# Case Study: Antibody Fv Recognition of a VOC Domain-Containing Protein

The target is a VOC domain-containing protein.

Target sequence: MKTRCFDHIDLRVKNMEVARTFYAKFLPQLGFVHEKLGDDFHTFYSAGGDKPSEFFGFTQDRHHRPNGTRIAFWADTRDEVDRIAKLVRDAGGKTLEGPEVCADYSPGYYAFFFEDPDGNKLEICCRESPIIAKRTNFGEEFGNE

Starting antibody Fv, with each chain numbered sequentially: VH: EVQLVESGGGLIQPGGSLRLSCVVSGFTVSDYRMSWIRQAPGKGLEWVSVIRVFGETLYADSVKGRFTISRDSSQNTLYLQMNSLRAEDTAVYYCARTARSFDAWGQGTLVTVSS VL: DIQMTQSPSPLSASVGDRVTITCQASQDVYYDLNWYQQKPGKAPKLLIHDANKLQAGVPSRFSGSGSGTDFTFTISSLQPEDIATYYCQQTYSMPLTFGGGTKVEIK

Modelled complex:
């Protein structure tokens, strides 16, 4: 049985305009191609077919203090991780690690770790292991790690 | 420009302890994964330990529980605390910077564990 | 653990010869394989990363190829300064492991 995936993220940011500018540089490249503007809540989402799609949204909190929570986006290839990493660096994101293989997490795990302008911890990862090569057998092959 | 210099090796009896240091220049020690790799005399290379940018540490099974990797950003120095040393720990110990690979190495420091 | 098996070891060749060293992984390591050169009394030096990518500053006579479990390191025209031991190393899975080394000597 596959997971239901997350419906959305509601991230705290200190300044909505700073956050919009930063996230607009790479979230569309991850499939969040549309925006819905709001004074109190702003979202990036994909054009859904017949069903609601997940969204990545922000609530402004000028007193926000980030913690150890990390949100990881899925990338299909290592080249995609590298491309997004360049976009993040060009947008002024703080590089924490990578892009590089993080074998300590799982075999072939390839990731870029960064912070947004408010210190929220983010990640772009690609798992190219033969364990997850087939779309229908993910859990079985992943469990062998 | 990039330099890594190990020190602290020497002759020690089994069961003893040593602390290795690796002073780095040309980069900040806490901005990269840092590893210790060792080479027994006449033998090949063996990975020993890594510390990540986030501070997480991992160890080879052969040294786990006996060795501790650490760093001090103010001194730009990587450390390896080696306790309960055994004859099989005899090796040249290299510190290495990790990005996509071990792209910068020190010249090594010799640790000899002998009665 | 992923075992890395190198061959041949040792290897003797003449200046100008094409030298080929193979490395076999006990499990699929994708392209996550590096090649290092170690001269006597010196630390290893990275030559090839990600199976086939030449490290900056490394002469173009060095190259790598392969993926999965079978990898090849080539010196297109052996030079006297290439006397060294060459190691492959996988970065796919912990623990990180090296091949046993191939000592290259000039006849």
């Amino acid at each position: 049985m596959k997971t239901r995936c997350f419906d959305h993220i509601d991230l705290r940011v200190k300044n909505m305009e700073v956050a919009r500018t930063f996230y607009a540089k790479f979230l569309p490249q991850l499939g969040f191609v549309h925006e819905k503007l709001g004074d109190d809540f702003h979202t990036f989402y994909s054009a859904g077919g017949d069903k609601p799609s997940e969204f990545f949204g922000f609530t402004q909190d000028r007193h926000h203090r980030p913690n150890g929570t990390r949100i990881a986006f899925w990338a299909d290839t290592r080249d995609e991780v590298d491309r997004i990493a360049k976009l993040v660096r060009d947008a002024g994101g703080k590089t924490l690690e990578g892009p590089e293989v993080c074998a300590d997490y799982s075999p072939g795990y390839y990731a870029f770790f960064f912070e947004d302008p408010d210190g929220n911890k983010l990640e772009i990862c690609c798992r190219e292991s033969p364990i997850i090569a087939k779309r229908t057998n993910f859990g079985e092959e992943f469990g062998n790690e | 420009e990039v330099q890594l210099v190990e020190s602290g090796g020497g002759l020690i009896q089994p069961g003893g302890s040593l602390r290795l240091s690796c002073v780095v220049s040309g980069f900040t020690v806490s901005d990269y994964r840092m590893s210790w790799i060792r080479q027994a005399p006449g033998k090949g290379l063996e990975w020993v330990s890594v510390i990540r940018v986030f501070g997480e540490t991992l160890y080879a099974d052969s040294v786990k529980g006996r060795f501790t990797i650490s760093r001090d950003s103010s001194q730009n120095t990587l450390y390896l605390q080696m306790n309960s040393l055994r004859a099989e720990d005899t090796a040249v110990y290299y510190c290495a910077r990790t990005a996509r690979s071990f792209d910068a190495w020190g010249q090594g420091t010799l640790v000899t564990v002998s009665s | 653990d992923i075992q890395m098996t190198q061959s041949p070891s040792p290897l003797s060749a003449s200046v100008g010869d094409r030298v080929t060293i193979t490395c076999q992984a006990s499990q699929d390591v994708y392209y996550d394989l590096n090649w290092y050169q170690q001269k006597p009394g010196k630390a290893p030096k990275l030559l090839i990363h990600d199976a086939n990518k030449l490290q900056a500053g490394v002469p173009s006579r060095f190259s790598g190829s392969g993926s999965g479990t079978d990898f090849t390191f080539t010196i297109s025209s052996l030079q006297p300064e290439d006397i060294a031991t060459y190691y492959c190393q996988q970065t796919y899975s912990m623990p990180l492991t090296f091949g046993g080394g191939t000592k290259v000597e000039i006849k």

Every structure and binding effect described here is a computed estimate, not a measurement, and would need experiments to confirm it.

## 1. Heavy-chain F54Y + light-chain Y92K + light-chain S93W

In the template, heavy-chain Phe54 packed on the target's Leu96 and Phe113. Light-chain Tyr92 lay against the target's Pro107 and Gly108, with a backbone-to-backbone hydrogen bond to Gly108, and light-chain Ser93 also touched Pro107. The triple mutant was a poorer predicted binder, so the template was kept. None of the three new side chains could be placed reliably, and the loss cannot be assigned to any one of them.

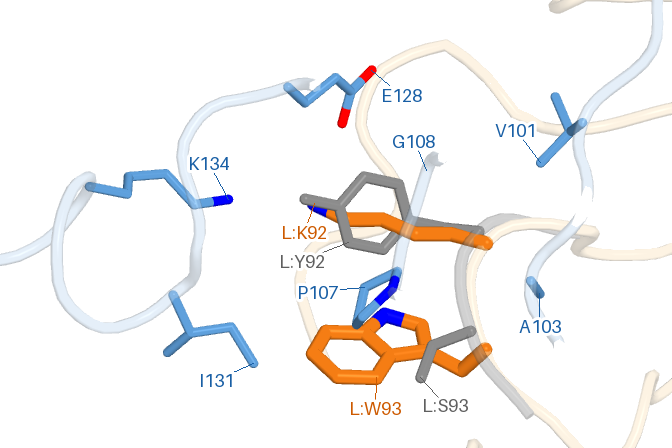
Light-chain Y92K and S93W near target residues Pro107 and Gly108, with the old side chains in gray, the new ones in orange and the target in blue. Throughout, dashed lines are the polar contacts of just the one model drawn; the description keeps to bonds found in a majority of the models.

## 2. Heavy-chain V53I + heavy-chain F54Y

Heavy-chain Val53 packed on the target's Glu97 and hydrogen-bonded to it through its own backbone. Its neighbor Phe54 sat on Leu96 and Phe113. The pair underperformed the template in silico and was dropped. Again, neither new side chain had a dependable modelled position. One plausible cost is the tyrosine's added hydroxyl, a polar group facing a largely hydrophobic patch, but the isoleucine may have contributed.

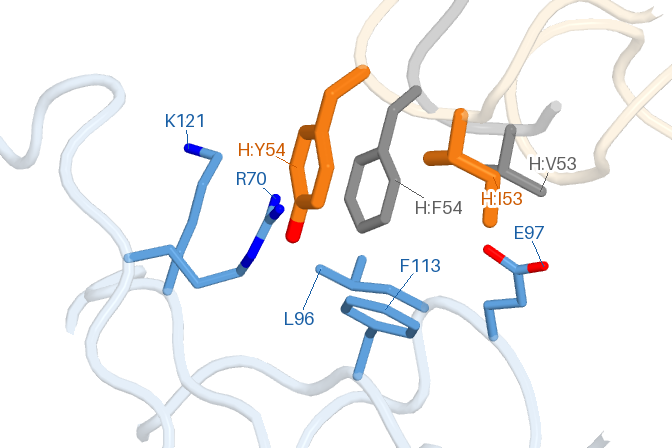
Heavy-chain V53I and F54Y near target residues Leu96, Glu97 and Phe113.

## 3. Heavy-chain F54M + light-chain T91K + light-chain Y92S

Phe54 and Tyr92 held the contacts already described, while light-chain Thr91 made only slight contact with the target's Val101 and Ala103. This combination was predicted to bind more tightly and became the new template. Lys91 formed a salt bridge with the target's Glu100, Met54 touched Leu96, Glu97 and Phe113, and the Ser92 side chain hydrogen-bonded to the Gly108 backbone. In exchange, heavy-chain Arg33 lost its own salt bridge with Glu100. The added positive charge opposite an acidic residue probably helped, though the three mutations were not separated.

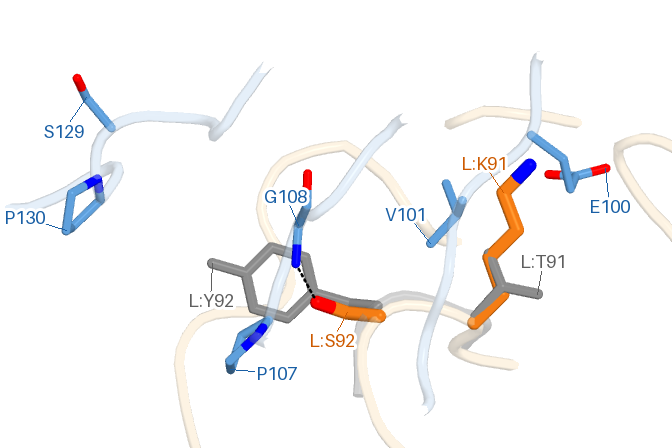
Light-chain T91K and Y92S near target residues Glu100, Pro107 and Gly108.

## 4. Heavy-chain M54F + light-chain K91Q + light-chain S93A

Met54 packed on Leu96, Glu97 and Phe113, Lys91 paired with Glu100, and Ser93 now only grazed Ala103. The variant was a poorer predicted binder, and the template stood. Phe54 kept Leu96 and Phe113 but not Glu97, Ala93 touched the target as lightly as serine had, and Gln91 was left with slight contacts to Val101 and Ala103. Arg33 recovered its salt bridge with Glu100. Neutral glutamine cannot form the ionic pair that lysine made, a likely but unproven cause.

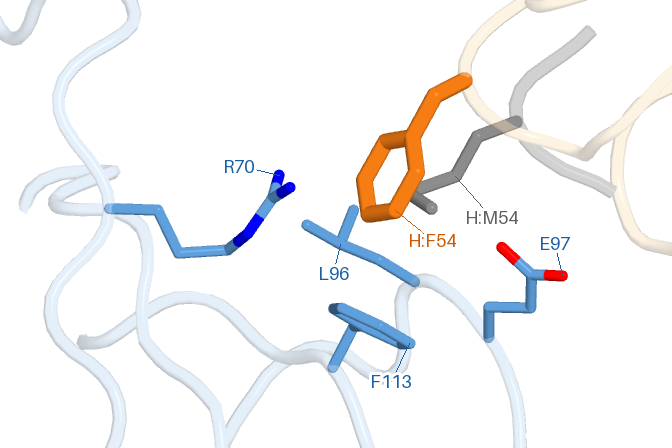
Heavy-chain M54F near target residues Leu96, Glu97 and Phe113.

## 5. Heavy-chain R52K + heavy-chain A99N + heavy-chain R100D

Heavy-chain Arg52 made salt bridges with the target's Glu97 and Asp104. Ala99 brushed Glu100, and Arg100 packed on and hydrogen-bonded to Tyr110. Together the mutations left predicted binding essentially unchanged, and the template was retained. Lys52 kept only the Asp104 salt bridge, and Asn99 had no steady contact. Asp100 sat near Glu100, a like charge, yet its side chain hydrogen-bonded to the Val101 backbone. Arg33 regained its salt bridge with Glu100 as Lys91 lost the same partner. Gains and losses may simply have offset one another.

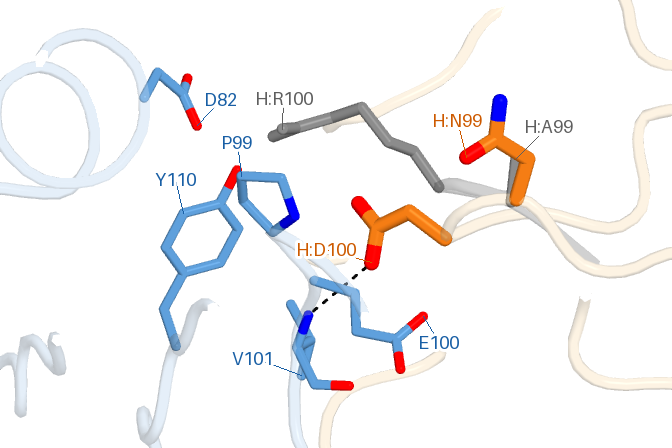
Heavy-chain A99N and R100D near target residues Glu100, Val101 and Tyr110.

## 6. Heavy-chain R100Y + light-chain K91N + light-chain S92G

Arg100 engaged Tyr110, Lys91 paired with Glu100, and the Ser92 side chain hydrogen-bonded to the Gly108 backbone. The variant was predicted to bind far more weakly, leaving the template in place. No trustworthy position emerged for any of the new residues. Losing the lysine's charge opposite Glu100 is a plausible contributor, but the three effects are tangled together.

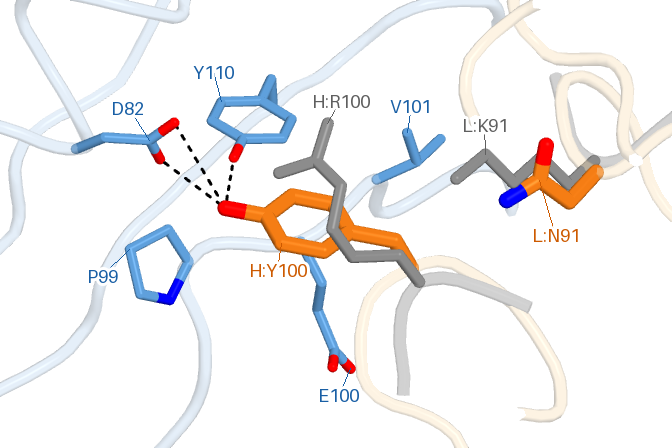
Heavy-chain R100Y and light-chain K91N near target residues Glu100, Val101 and Tyr110.

## 7. Heavy-chain R33Y + heavy-chain R52N + light-chain S93V

Arg33 formed a salt bridge with Glu97, packed on Glu100 and hydrogen-bonded through its side chain to the Val101 backbone. Arg52 bridged Glu97 and Asp104, and Ser93 barely met Ala103. In silico, this triple mutant underperformed the template by a wide margin and was set aside. Its new side chains had no reliable modelled contacts. Two positive charges had been removed from opposite an acidic stretch of the target, which probably accounts for much of the loss.

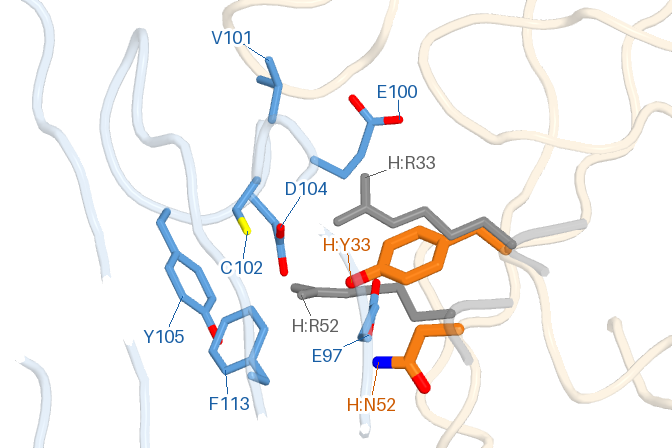
Heavy-chain R33Y and R52N, laid onto the earlier design's pose, near target residues Glu97, Glu100 and Asp104.

## 8. Heavy-chain A99N

Ala99 touched the target's Glu100 only lightly. This single mutation outperformed the template in silico and was carried forward. Asn99 touched Glu100 just as lightly, and the salt bridge between Lys91 and Glu100 was no longer modelled. The contacts do not explain the improvement.

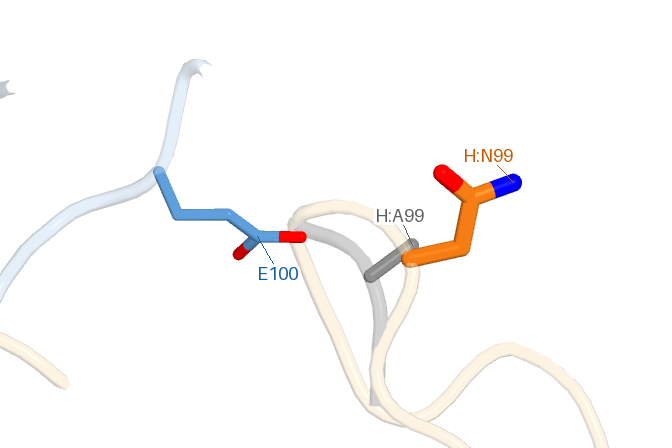
Heavy-chain A99N near target residue Glu100.

## 9. Heavy-chain L58G + light-chain S92W + light-chain S93A

Heavy-chain Leu58 packed on Asp104, the Ser92 side chain hydrogen-bonded to the Gly108 backbone, and Ser93 grazed Ala103. The combination was a better predicted binder and replaced the template. Trp92 packed on Pro107 and Gly108 and restored the backbone-to-backbone hydrogen bond with Gly108, while Ala93 packed on Pro107. Gly58 made no steady contact. Tryptophan's broad aromatic surface probably suits this proline-glycine site, although the other two mutations may share the credit.

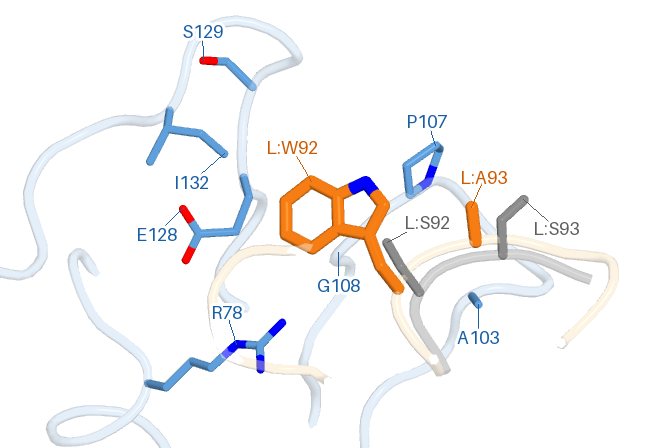
Light-chain S92W and S93A near target residues Ala103, Pro107 and Gly108.

## 10. Heavy-chain D31S + heavy-chain M54F + light-chain M94T

Heavy-chain Asp31 had no steady target contact, Met54 now packed only on Leu96, and light-chain Met94 covered Ala103 and Asp104. Predicted binding was about level with the template, which stayed. Phe54 now reached Arg70, Thr95, Phe113, Phe114, Glu115 and Lys121. Ser31 touched Leu96 slightly, and Thr94 kept both of methionine's contacts. Light-chain Tyr30 let go of Arg78. Why the wider phenylalanine contact brought no net gain is not clear from the model.

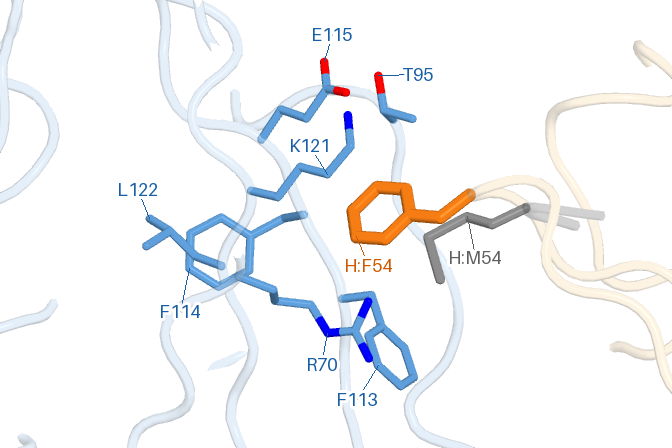
Heavy-chain M54F near target residues Arg70, Phe113, Phe114 and Lys121.

## 11. Light-chain K91Q

In this template, Lys91 packed on Val101 without a modelled salt bridge. Replacing it alone was predicted to weaken binding, so lysine stayed. Gln91 made only slight contacts with Val101 and Ala103. Trp92 gained Ser129, while Tyr30 lost Arg78. The missing positive charge near Glu100 may still matter, even though no direct pair was lost here.

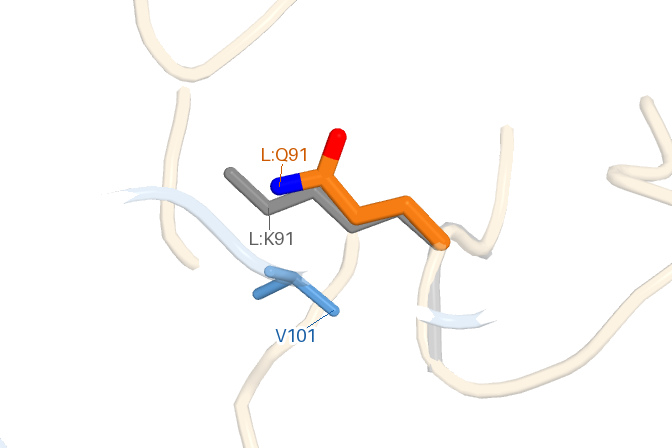
Light-chain K91Q near target residue Val101.

## 12. Light-chain Y30D + light-chain D32Q + light-chain M94W

Tyr30 packed on the target's Arg78, light-chain Asp32 formed a salt bridge with that same arginine, and Met94 lay on Ala103 and Asp104. The result was a far poorer predicted binder, and the template was unchanged. None of the replacements settled into a dependable pose. Neutral Gln32 cannot make aspartate's salt bridge, but Asp30 brought a negative charge nearby, so the cause remains uncertain.

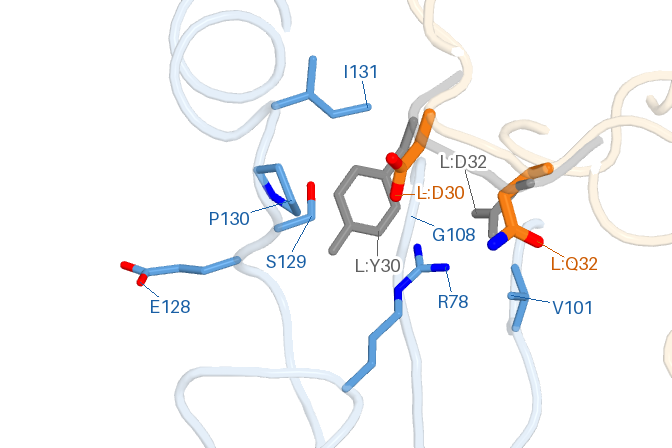
Light-chain Y30D and D32Q near target residues Arg78, Glu128 and Ser129.

## 13. Heavy-chain R52H + heavy-chain S101G

Arg52 bridged Glu97 and Asp104 and packed on Glu97, Cys102, Tyr105 and Phe113. Heavy-chain Ser101 had no steady contact. The pair was predicted to bind more weakly and was not adopted. His52 kept a hydrogen bond to Glu97 and packing on Asp104 and Tyr105, but neither salt bridge, while Gly101 brushed Glu100. Histidine is mostly uncharged at neutral pH, which probably makes it a weaker partner for these acids.

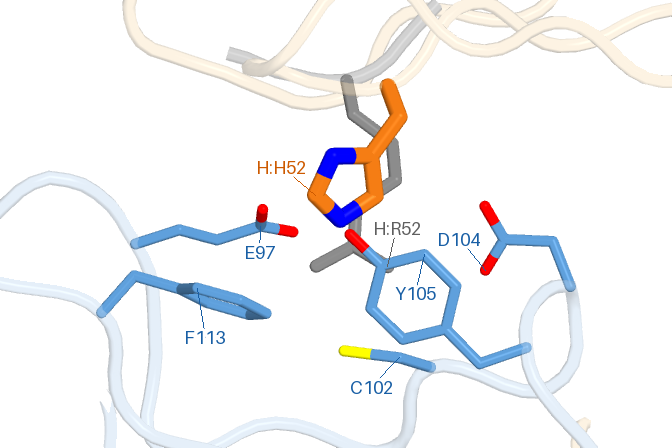
Heavy-chain R52H near target residues Glu97, Asp104 and Tyr105.

## 14. Heavy-chain M54F + heavy-chain N99S

Met54 packed on Leu96, and Asn99 touched Glu100 lightly. This pair outperformed the template in silico and took its place. Phe54 again spread across Arg70, Thr95, Phe113, Phe114, Glu115 and Lys121, and Val53 regained its backbone hydrogen bond to Glu97. Ser99 made slight contacts with the target's Pro99 and Glu100. An aromatic ring beside two target phenylalanines is a reasonable explanation, but Ser99 cannot be excluded.

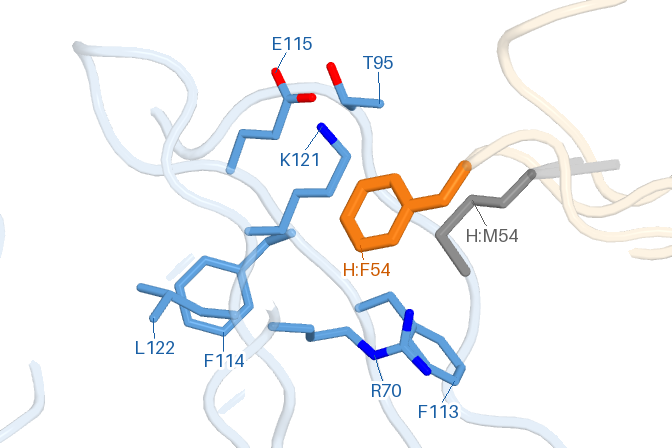
Heavy-chain M54F near target residues Arg70, Phe113, Phe114 and Lys121.

## 15. Light-chain L96K

The binder's light-chain Leu96 made only slight contact with the target's Ala103. Changing it to lysine gave a far poorer predicted binder, and the template held. Lys96 had no steady target contact. So small a lost contact does not explain so large a drop; placing a charge where a hydrophobic side chain had been may have disturbed the binder itself.

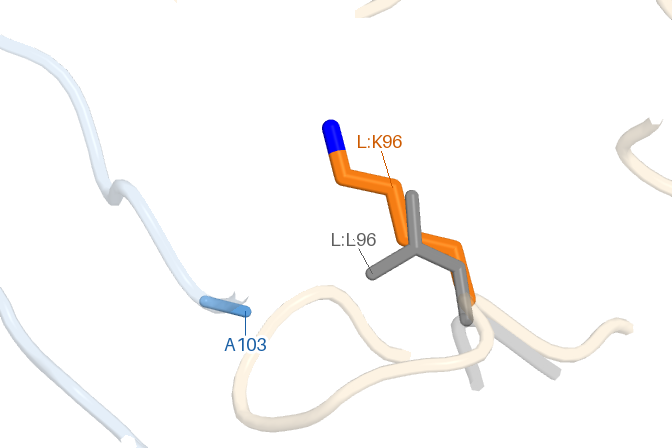
Light-chain L96K near target residue Ala103.

## The final design

The best design was the one from step 14, predicted to bind far more tightly than the start. It differs by heavy-chain L58G and A99S and light-chain T91K, Y92W and S93A; heavy-chain position 54 ended as the original phenylalanine.

Final antibody Fv: VH: EVQLVESGGGLIQPGGSLRLSCVVSGFTVSDYRMSWIRQAPGKGLEWVSVIRVFGETGYADSVKGRFTISRDSSQNTLYLQMNSLRAEDTAVYYCARTSRSFDAWGQGTLVTVSS VL: DIQMTQSPSPLSASVGDRVTITCQASQDVYYDLNWYQQKPGKAPKLLIHDANKLQAGVPSRFSGSGSGTDFTFTISSLQPEDIATYYCQQKWAMPLTFGGGTKVEIK

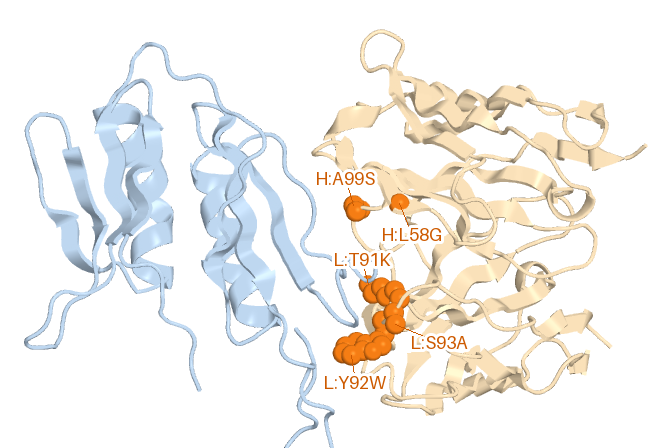
The whole final complex, with the target in pale blue, the binder in pale orange and the side chains that differ from the start as orange spheres.

## What this target wants from a binder

The predictions favor positive charge facing the target's acidic stretch, Glu97, Glu100 and Asp104. Heavy-chain Arg33 and Arg52 and light-chain Lys91 supply it. Lysine at 52 was tolerated within a neutral combination, whereas asparagine and histidine appeared only in losing ones. At light-chain 91, the single change to glutamine gives the clearest evidence for lysine.

Heavy-chain 54 favors a hydrophobic side chain, with phenylalanine giving the widest contact; tyrosine appeared only in poorer combinations. Light-chain 92 seems to suit tryptophan against Pro107 and Gly108, though serine also served in one improved combination. Light-chain Asp32 complements the target's Arg78 and is best kept, albeit on evidence from a combined change.

Heavy-chain 99 accepts small polar residues, for reasons the contacts do not show. The predictions advise against removing the arginines' charge, neutralizing Lys91 or putting a charge at light-chain 96.